User: The target is a DUF2218 domain-containing protein from Chromohalobacter.

Target sequence: MPVSHAVVPTTSGSRYINRLCKHWQHKLNVAHDEHQGRVEFDTGVCRLRAEPDALHLSLEAVDAEAREHLEHVVAVHLVRMASREDVDVAWRRDDA

Starting nanobody, numbered sequentially along the chain: QVQLQESGGGLVQAGGSLRLSCAASGRDFIISQMGWYRQAPGKEREFVATINIPGRTNYADSVKGRFTISRDNAKNTVYLQMNSLKPEDTAVYYCAAVEDTRLPRGVGPSDFDYWGQGTQVTVSS

Folding the sequences together gives this model.
Amino acid sequence: MPVSHAVVPTTSGSRYINRLCKHWQHKLNVAHDEHQGRVEFDTGVCRLRAEPDALHLSLEAVDAEAREHLEHVVAVHLVRMASREDVDVAWRRDDA
Amino acid sequence: QVQLQESGGGLVQAGGSLRLSCAASGRDFIISQMGWYRQAPGKEREFVATINIPGRTNYADSVKGRFTISRDNAKNTVYLQMNSLKPEDTAVYYCAAVEDTRLPRGVGPSDFDYWGQGTQVTVSS
């Protein structure tokens, strides 16, 4: 199962979790609180965890195509929601 | 709600070129795949080209080497550069898009969630 991780330096992780999860909760199976979130896509799962100085992201996907797709989807949404700061989502893929 | 608006159609002589544009509008949306289809009178809607978020393209055999699809993610816009046009390219050209929550695995009309109203391309002989 392809997996990717990212650590985004930010103090706004809880805000981003809330906004991302509310964006998808009417279309997808989503659970969240102010410290963590889980979004179930048709081809994978995104998990979010807020710490004081970082937002941790993980993606588990059914195959490499789905992983690449979800990497782009999550990153683009996060960048758009971070209108008051420059965020860079650098995915690191777990190798077998 | 996503709305797609095509532009750039018109009348052109065989051998000529046209550039179609399709702008997607809607609050805070991301399109996972965009594409072009065409339909001549009395015929079925036909796949022309697709492009996904990373920029990978797919073309119908009938247009390979003559048409080029591209996208501008910042503007949510897809383009179709059509060169060496032939009378058989005459059709209404439709823009299509797939919602960000889905990974499209095919290029059939049923794989797309949103459709534009179409723009007429007429190629005279």

Reply: All structures and binding effects here are computed predictions, not measurements.

User: In the first trial, with the binder replacements I30->V and L103->Y, does the nanobody still hold onto the target as well?

Reply: Yes, and it is predicted to hold even better. V30 stays against target V76 and H77 but leaves R80. Y103 keeps leucine's contacts with target T43, A66 and H69, loses E65, and adds a backbone hydrogen bond to D42, which may help. Neither replacement can be credited alone. This variant becomes the reference, the design that further replacements build on and are compared with.

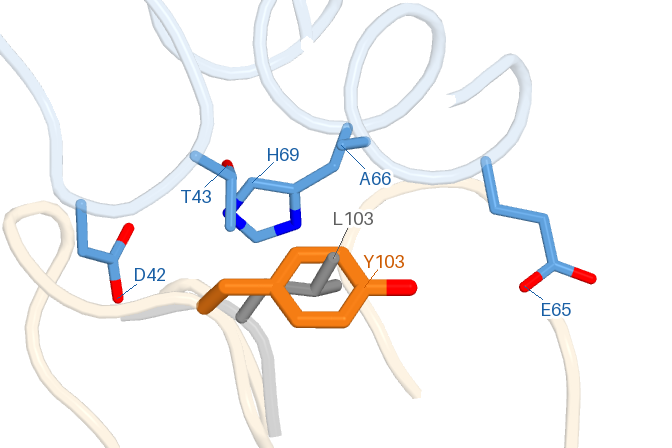
Binder L103->Y beside target D42, T43, E65, A66 and H69, with the old side chain gray, the new orange and target residues blue. Here and below, any dashes link polar atoms that lie close in one sampled model; the text counts only contacts that most of the models share.

User: Any binding penalty from E99->D with V107->T?

Reply: None; the prediction is a bonus, and both join the reference. The shorter D99 keeps the salt bridge to target K27 but no longer packs against it. Binder position 107 makes no lasting contact either way. Binder D100 shifts its packing from target W24 to H77, so the loop may sit more comfortably.

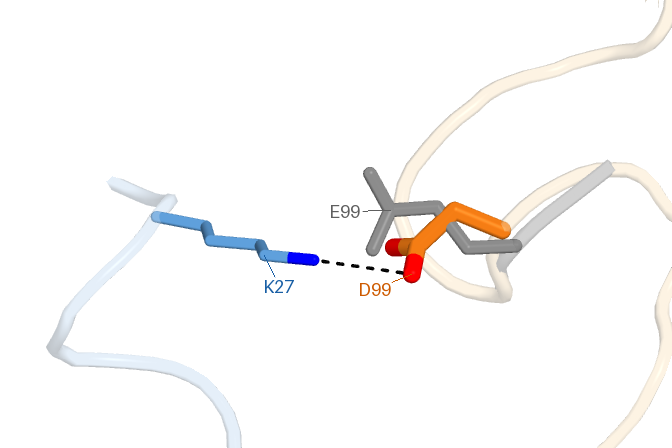
Binder E99->D beside target K27.

User: Weaker or stronger: the binder with V30->I and I53->A?

Reply: Weaker, as modelled, so the reference stands. I53 rests against target H69, H72 and V73, which alanine hardly reaches, and I30 loses valine's hold on target V76 and H77. Lost nonpolar packing at either site could be responsible.

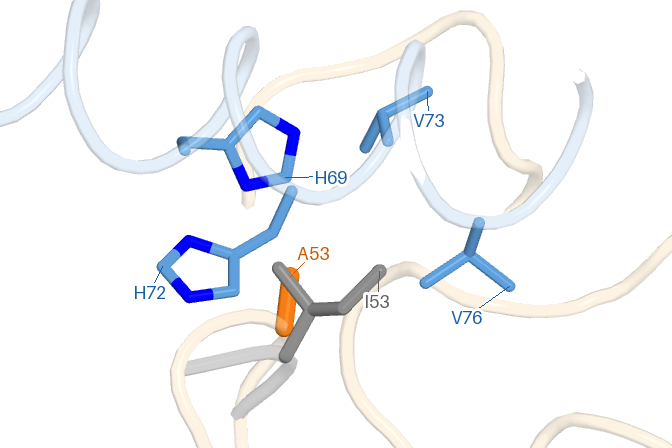
Binder I53->A beside target H69, H72, V73 and V76.

User: Is the D100->E variant worth pursuing for binding?

Reply: No, it is predicted to bind worse. D100 hydrogen-bonds to target H23, W24 and H77, while glutamate keeps the bonds to H23 and W24 only. The charge is unchanged, which suggests that side-chain length matters here.

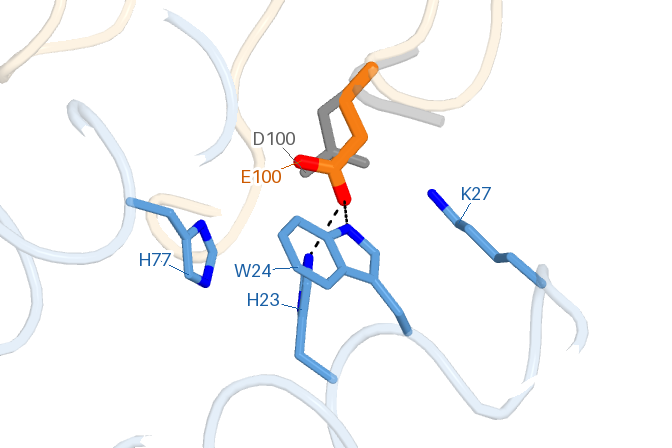
Binder D100->E beside target H23, W24, K27 and H77.

User: What does V30->W do to the binder's affinity?

Reply: It lowers predicted affinity sharply. Tryptophan adds target H23 and R80 to valine's contacts, but binder D28 loses its salt bridge to target R19 and its backbone hydrogen bond to target H77. The bulky ring probably displaces its own loop.

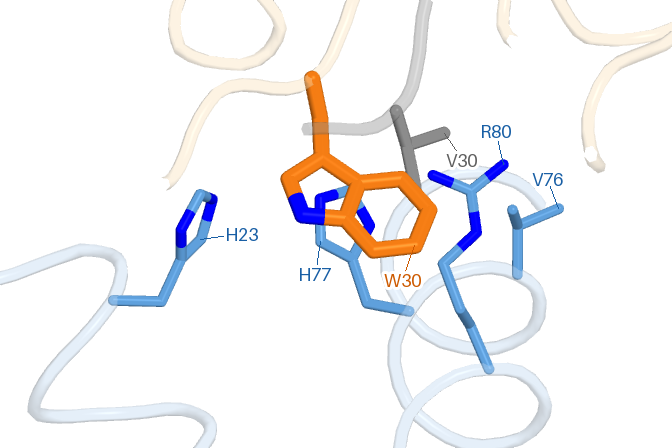
Binder V30->W beside target H23, V76, H77 and R80.

User: Does the R102->T variant hold on as well as the reference?

Reply: No, it is expected to hold less well. Both side chains only graze target D42 and H69, so their direct contacts don't explain it. Binder D100 does lose its packing against target H77.

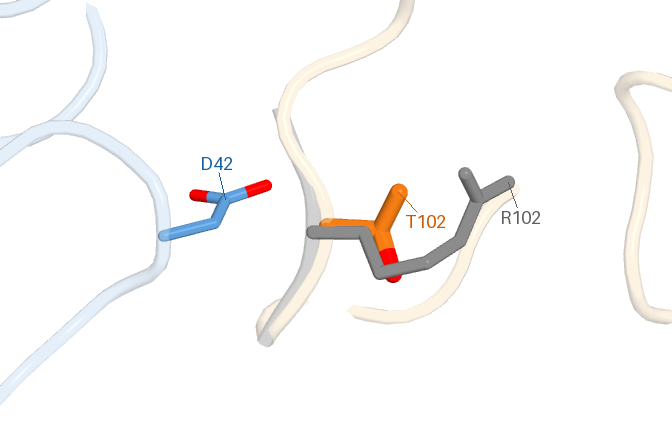
Binder R102->T beside target D42.

User: Any binding penalty from P54->K with Y103->L?

Reply: Yes, a large predicted penalty. K54 keeps proline's contacts with target E68 and H72 and adds a salt bridge to E68. L103, however, loses target A66 and the backbone hydrogen bond to D42. Giving up either tyrosine's ring or proline's rigidity may outweigh the new charge pair.

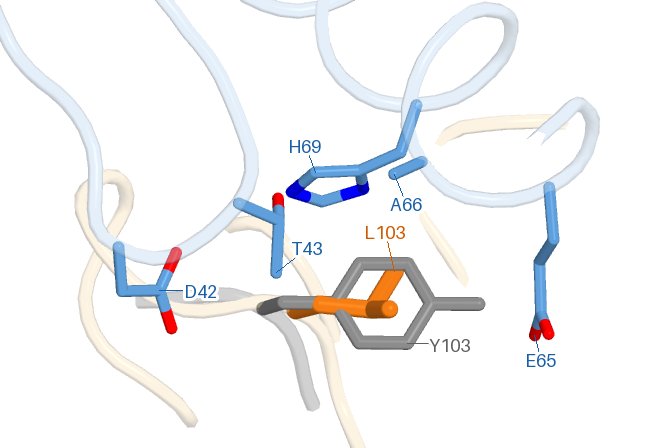
Binder Y103->L beside target D42, T43, E65, A66 and H69.

User: Weaker or stronger with S32->T?

Reply: Stronger in the prediction, and T32 enters the reference. Serine only brushes target H69, whereas threonine settles against it, probably because its extra methyl group fills a small gap. Binder D28 also gains packing against target R19.

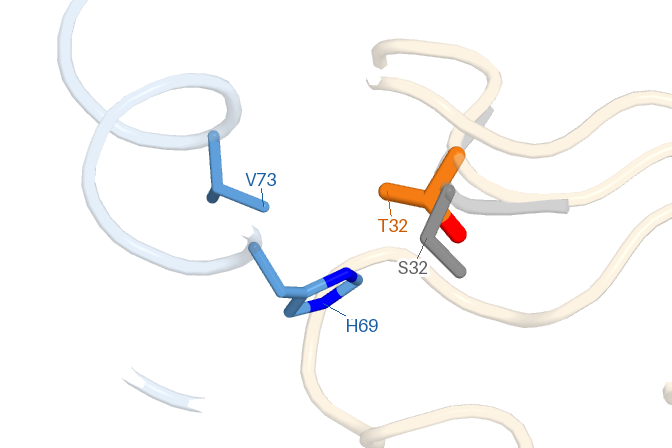
Binder S32->T beside target H69 and V73.

User: Is D99->W worth pursuing?

Reply: No, modelled binding is far worse. Tryptophan lies against target K27 but cannot replace aspartate's salt bridge, suggesting that this lysine is best met by a negative charge. Binder D28 also loses contacts with target R19, H23 and H77.

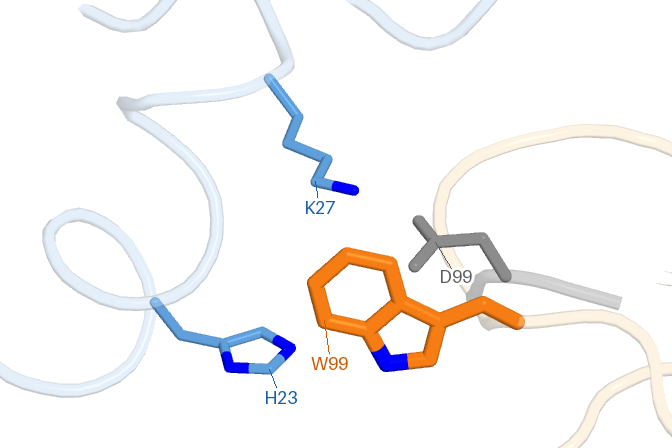
Binder D99->W beside target H23 and K27.

User: What do D28->F and I53->F do to affinity?

Reply: They greatly lower computed affinity. F28 gains target R80 but gives up the salt bridge to R19 and packing against R19 and H23. F53 touches target E68 and H72, leaving H69, V73 and V76. Lost charge pairing and a poorly fitting ring are both plausible causes.

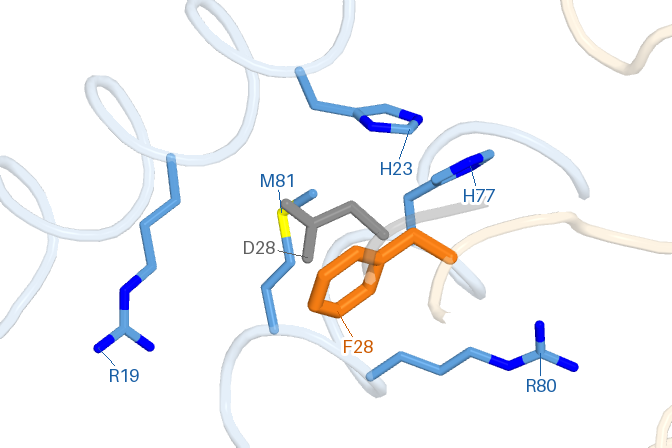
Binder D28->F beside target R19, H23, H77, R80 and M81.

User: With Y103->L and Y114->L, does the binder hold on as well?

Reply: No, its predicted hold is much weaker. L103 keeps the backbone hydrogen bond to target D42 this time, but again loses A66. L114 has no hydroxyl and loses tyrosine's hydrogen bond to target K27. This trial cannot separate the two effects.

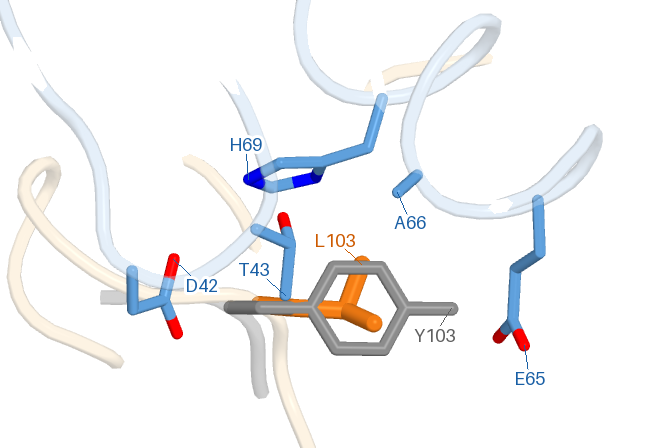
Binder Y103->L beside target D42, T43, E65, A66 and H69.

User: Any penalty from D100->Y with Y103->N?

Reply: Yes, a heavy one is predicted. The variant cannot be placed reliably on the target, so its contacts are unknown. Removing both D100's hydrogen-bonding carboxylate and Y103's broad ring is a possible cause.

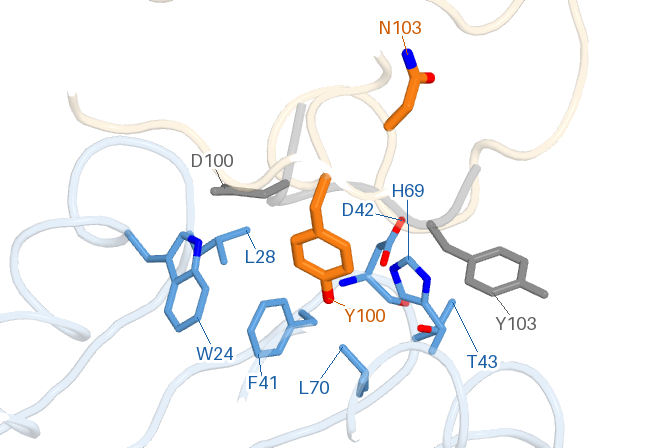
Binder D100->Y and Y103->N, laid onto the reference pose, near target W24, L28, F41, D42, T43, H69 and L70.

User: Weaker or stronger: T32->S with Y103->H?

Reply: Far weaker, by prediction. S32 scarcely reaches target H69, undoing threonine's packing. H103 keeps target D42, T43 and H69 but trades A66 for E65. Serine has already compared poorly with threonine, and the smaller, more polar ring may add to the cost.

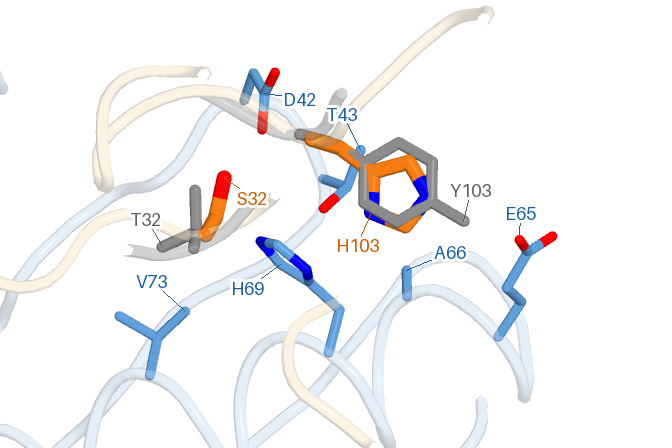
Binder T32->S and Y103->H beside target D42, T43, E65, A66, H69 and V73.

User: Is the variant with P54->L and D100->S worth pursuing?

Reply: No, it is expected to bind much worse. L54 retains proline's contacts with target E68 and H72. S100 loses the hydrogen bonds to target H23, W24 and H77 and only skims V73 and H77. That looks the likelier cause, though it isn't isolated.

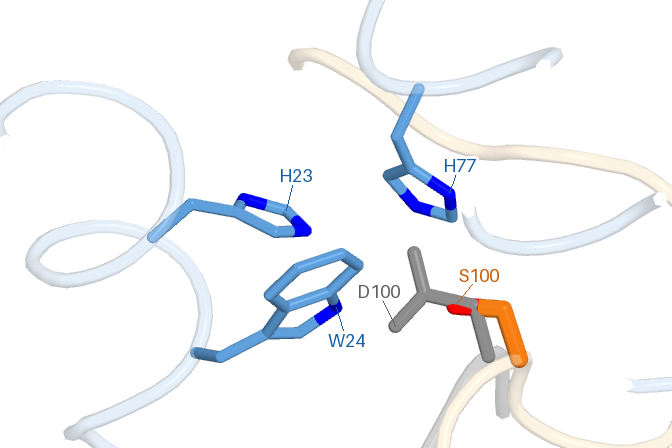
Binder D100->S beside target H23, W24 and H77.

User: What do V30->D and D100->G do to affinity?

Reply: Predicted affinity falls steeply. D30 leaves target V76, hydrogen-bonds to H23 and H77, and forms a salt bridge with K27. G100, lacking a side chain, loses aspartate's hydrogen bonds. An acid at binder position 30 apparently cannot stand in for one at 100.

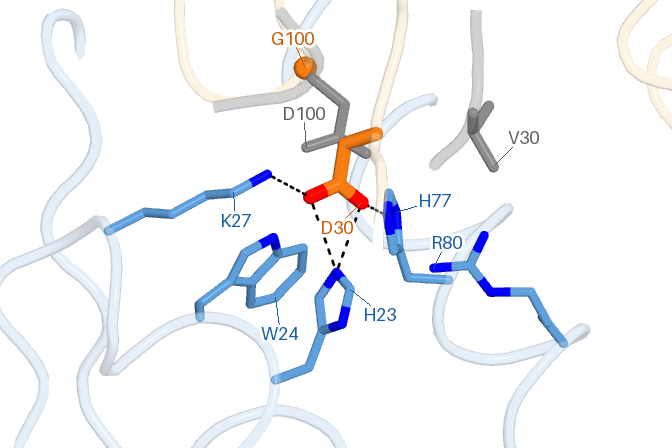
Binder V30->D and D100->G, with the reference laid onto the new pose, near target H23, W24, K27, H77 and R80.

User: Does the D100->F variant hold on as well as the reference?

Reply: No, its modelled grip is far poorer. Phenylalanine lies against target W24, K27 and H77 but makes none of aspartate's hydrogen bonds. Despite its aromatic lining, this site seems to need a polar partner.

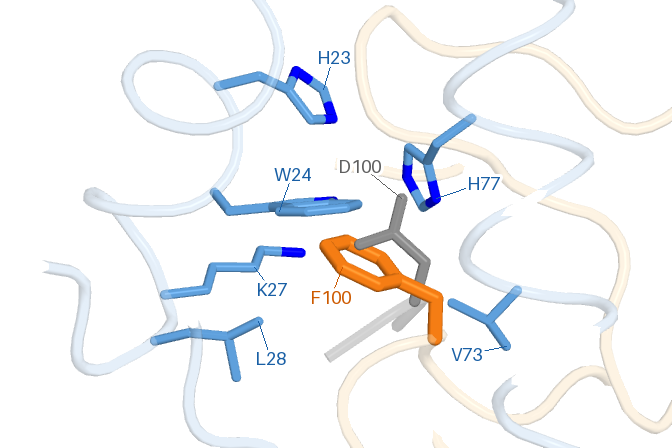
Binder D100->F beside target H23, W24, K27, L28, V73 and H77.

User: Any penalty from V30->M with I53->F?

Reply: Yes, a large computed penalty. M30 adds target R80 to valine's contacts, while F53 keeps target H72 and V76 but loses H69 and V73. Binder D28's salt bridge to target R19 also goes. The larger side chains may shift the loops.

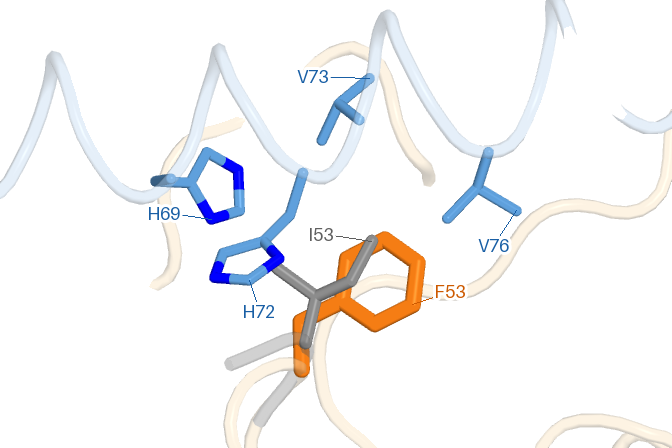
Binder I53->F beside target H69, H72, V73 and V76.

User: Weaker or stronger with V30->N and T101->S?

Reply: Much weaker, as predicted. N30 gives up valine's packing and only grazes target H23, K27 and H77. S101 still touches target K27 and L28, as threonine does. This points tentatively to asparagine being too polar for valine's site.

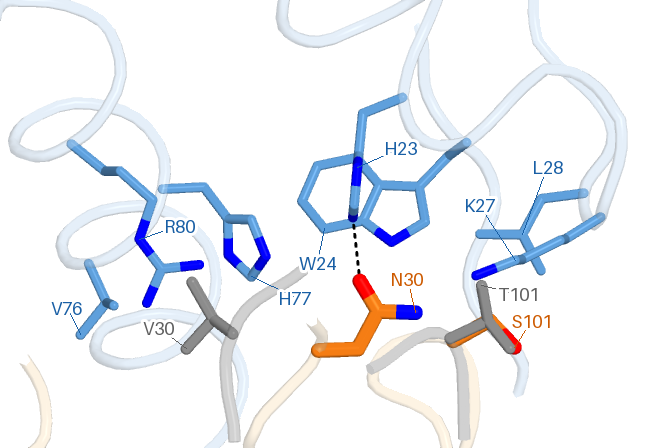
Binder V30->N and T101->S beside target H23, W24, K27, L28, V76, H77 and R80.

User: Is F29->E with V30->L worth pursuing?

Reply: No, predicted binding is far worse. E29 keeps the backbone hydrogen bond to target R80, and L30 adds target V73 to valine's contacts, so direct contacts explain little. Binder D28 loses packing against target R19 and H23, which may reflect a shifted loop.

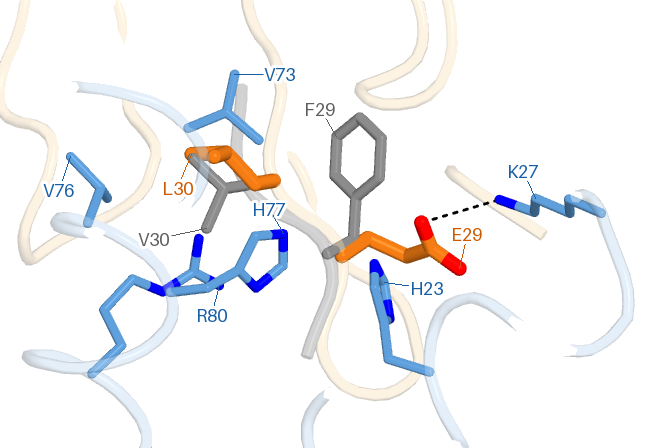
Binder F29->E and V30->L beside target H23, K27, V73, V76, H77 and R80.

User: Which design is best overall?

Reply: The reference carrying I30->V, S32->T, E99->D, L103->Y and V107->T. It is predicted to bind far better than the start, with a confidently modelled interface.

Its sequence: QVQLQESGGGLVQAGGSLRLSCAASGRDFVITQMGWYRQAPGKEREFVATINIPGRTNYADSVKGRFTISRDNAKNTVYLQMNSLKPEDTAVYYCAAVDDTRYPRGTGPSDFDYWGQGTQVTVSS

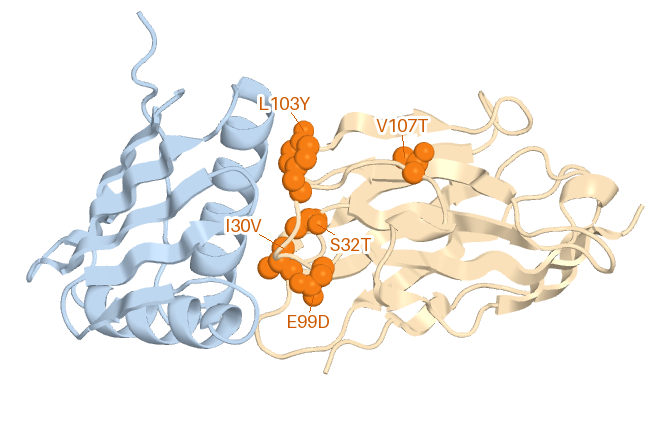
The final complex, with the target pale blue, the binder pale orange and side chains that differ from the start as orange spheres.

User: What does this target want from a binder?

Reply: The predictions favor well-placed short acids: binder D100 hydrogen-bonding to target H23, W24 and H77, binder D99 pairing with target K27, and binder D28 with target R19.

Along the target helix bearing H69, H72, V73, V76 and H77, they favor compact branched side chains, namely binder V30, T32 and I53. They also favor binder Y103 against target T43, A66 and H69, and keeping binder R102, though its role is unclear. Support for binder D28, I53 and Y103 comes only from paired replacements.

They argue against bulky rings at binder positions 30, 53, 99 and 100, against lengthening or removing the acid at 100, and against gaining contacts at the expense of existing hydrogen bonds and salt bridges.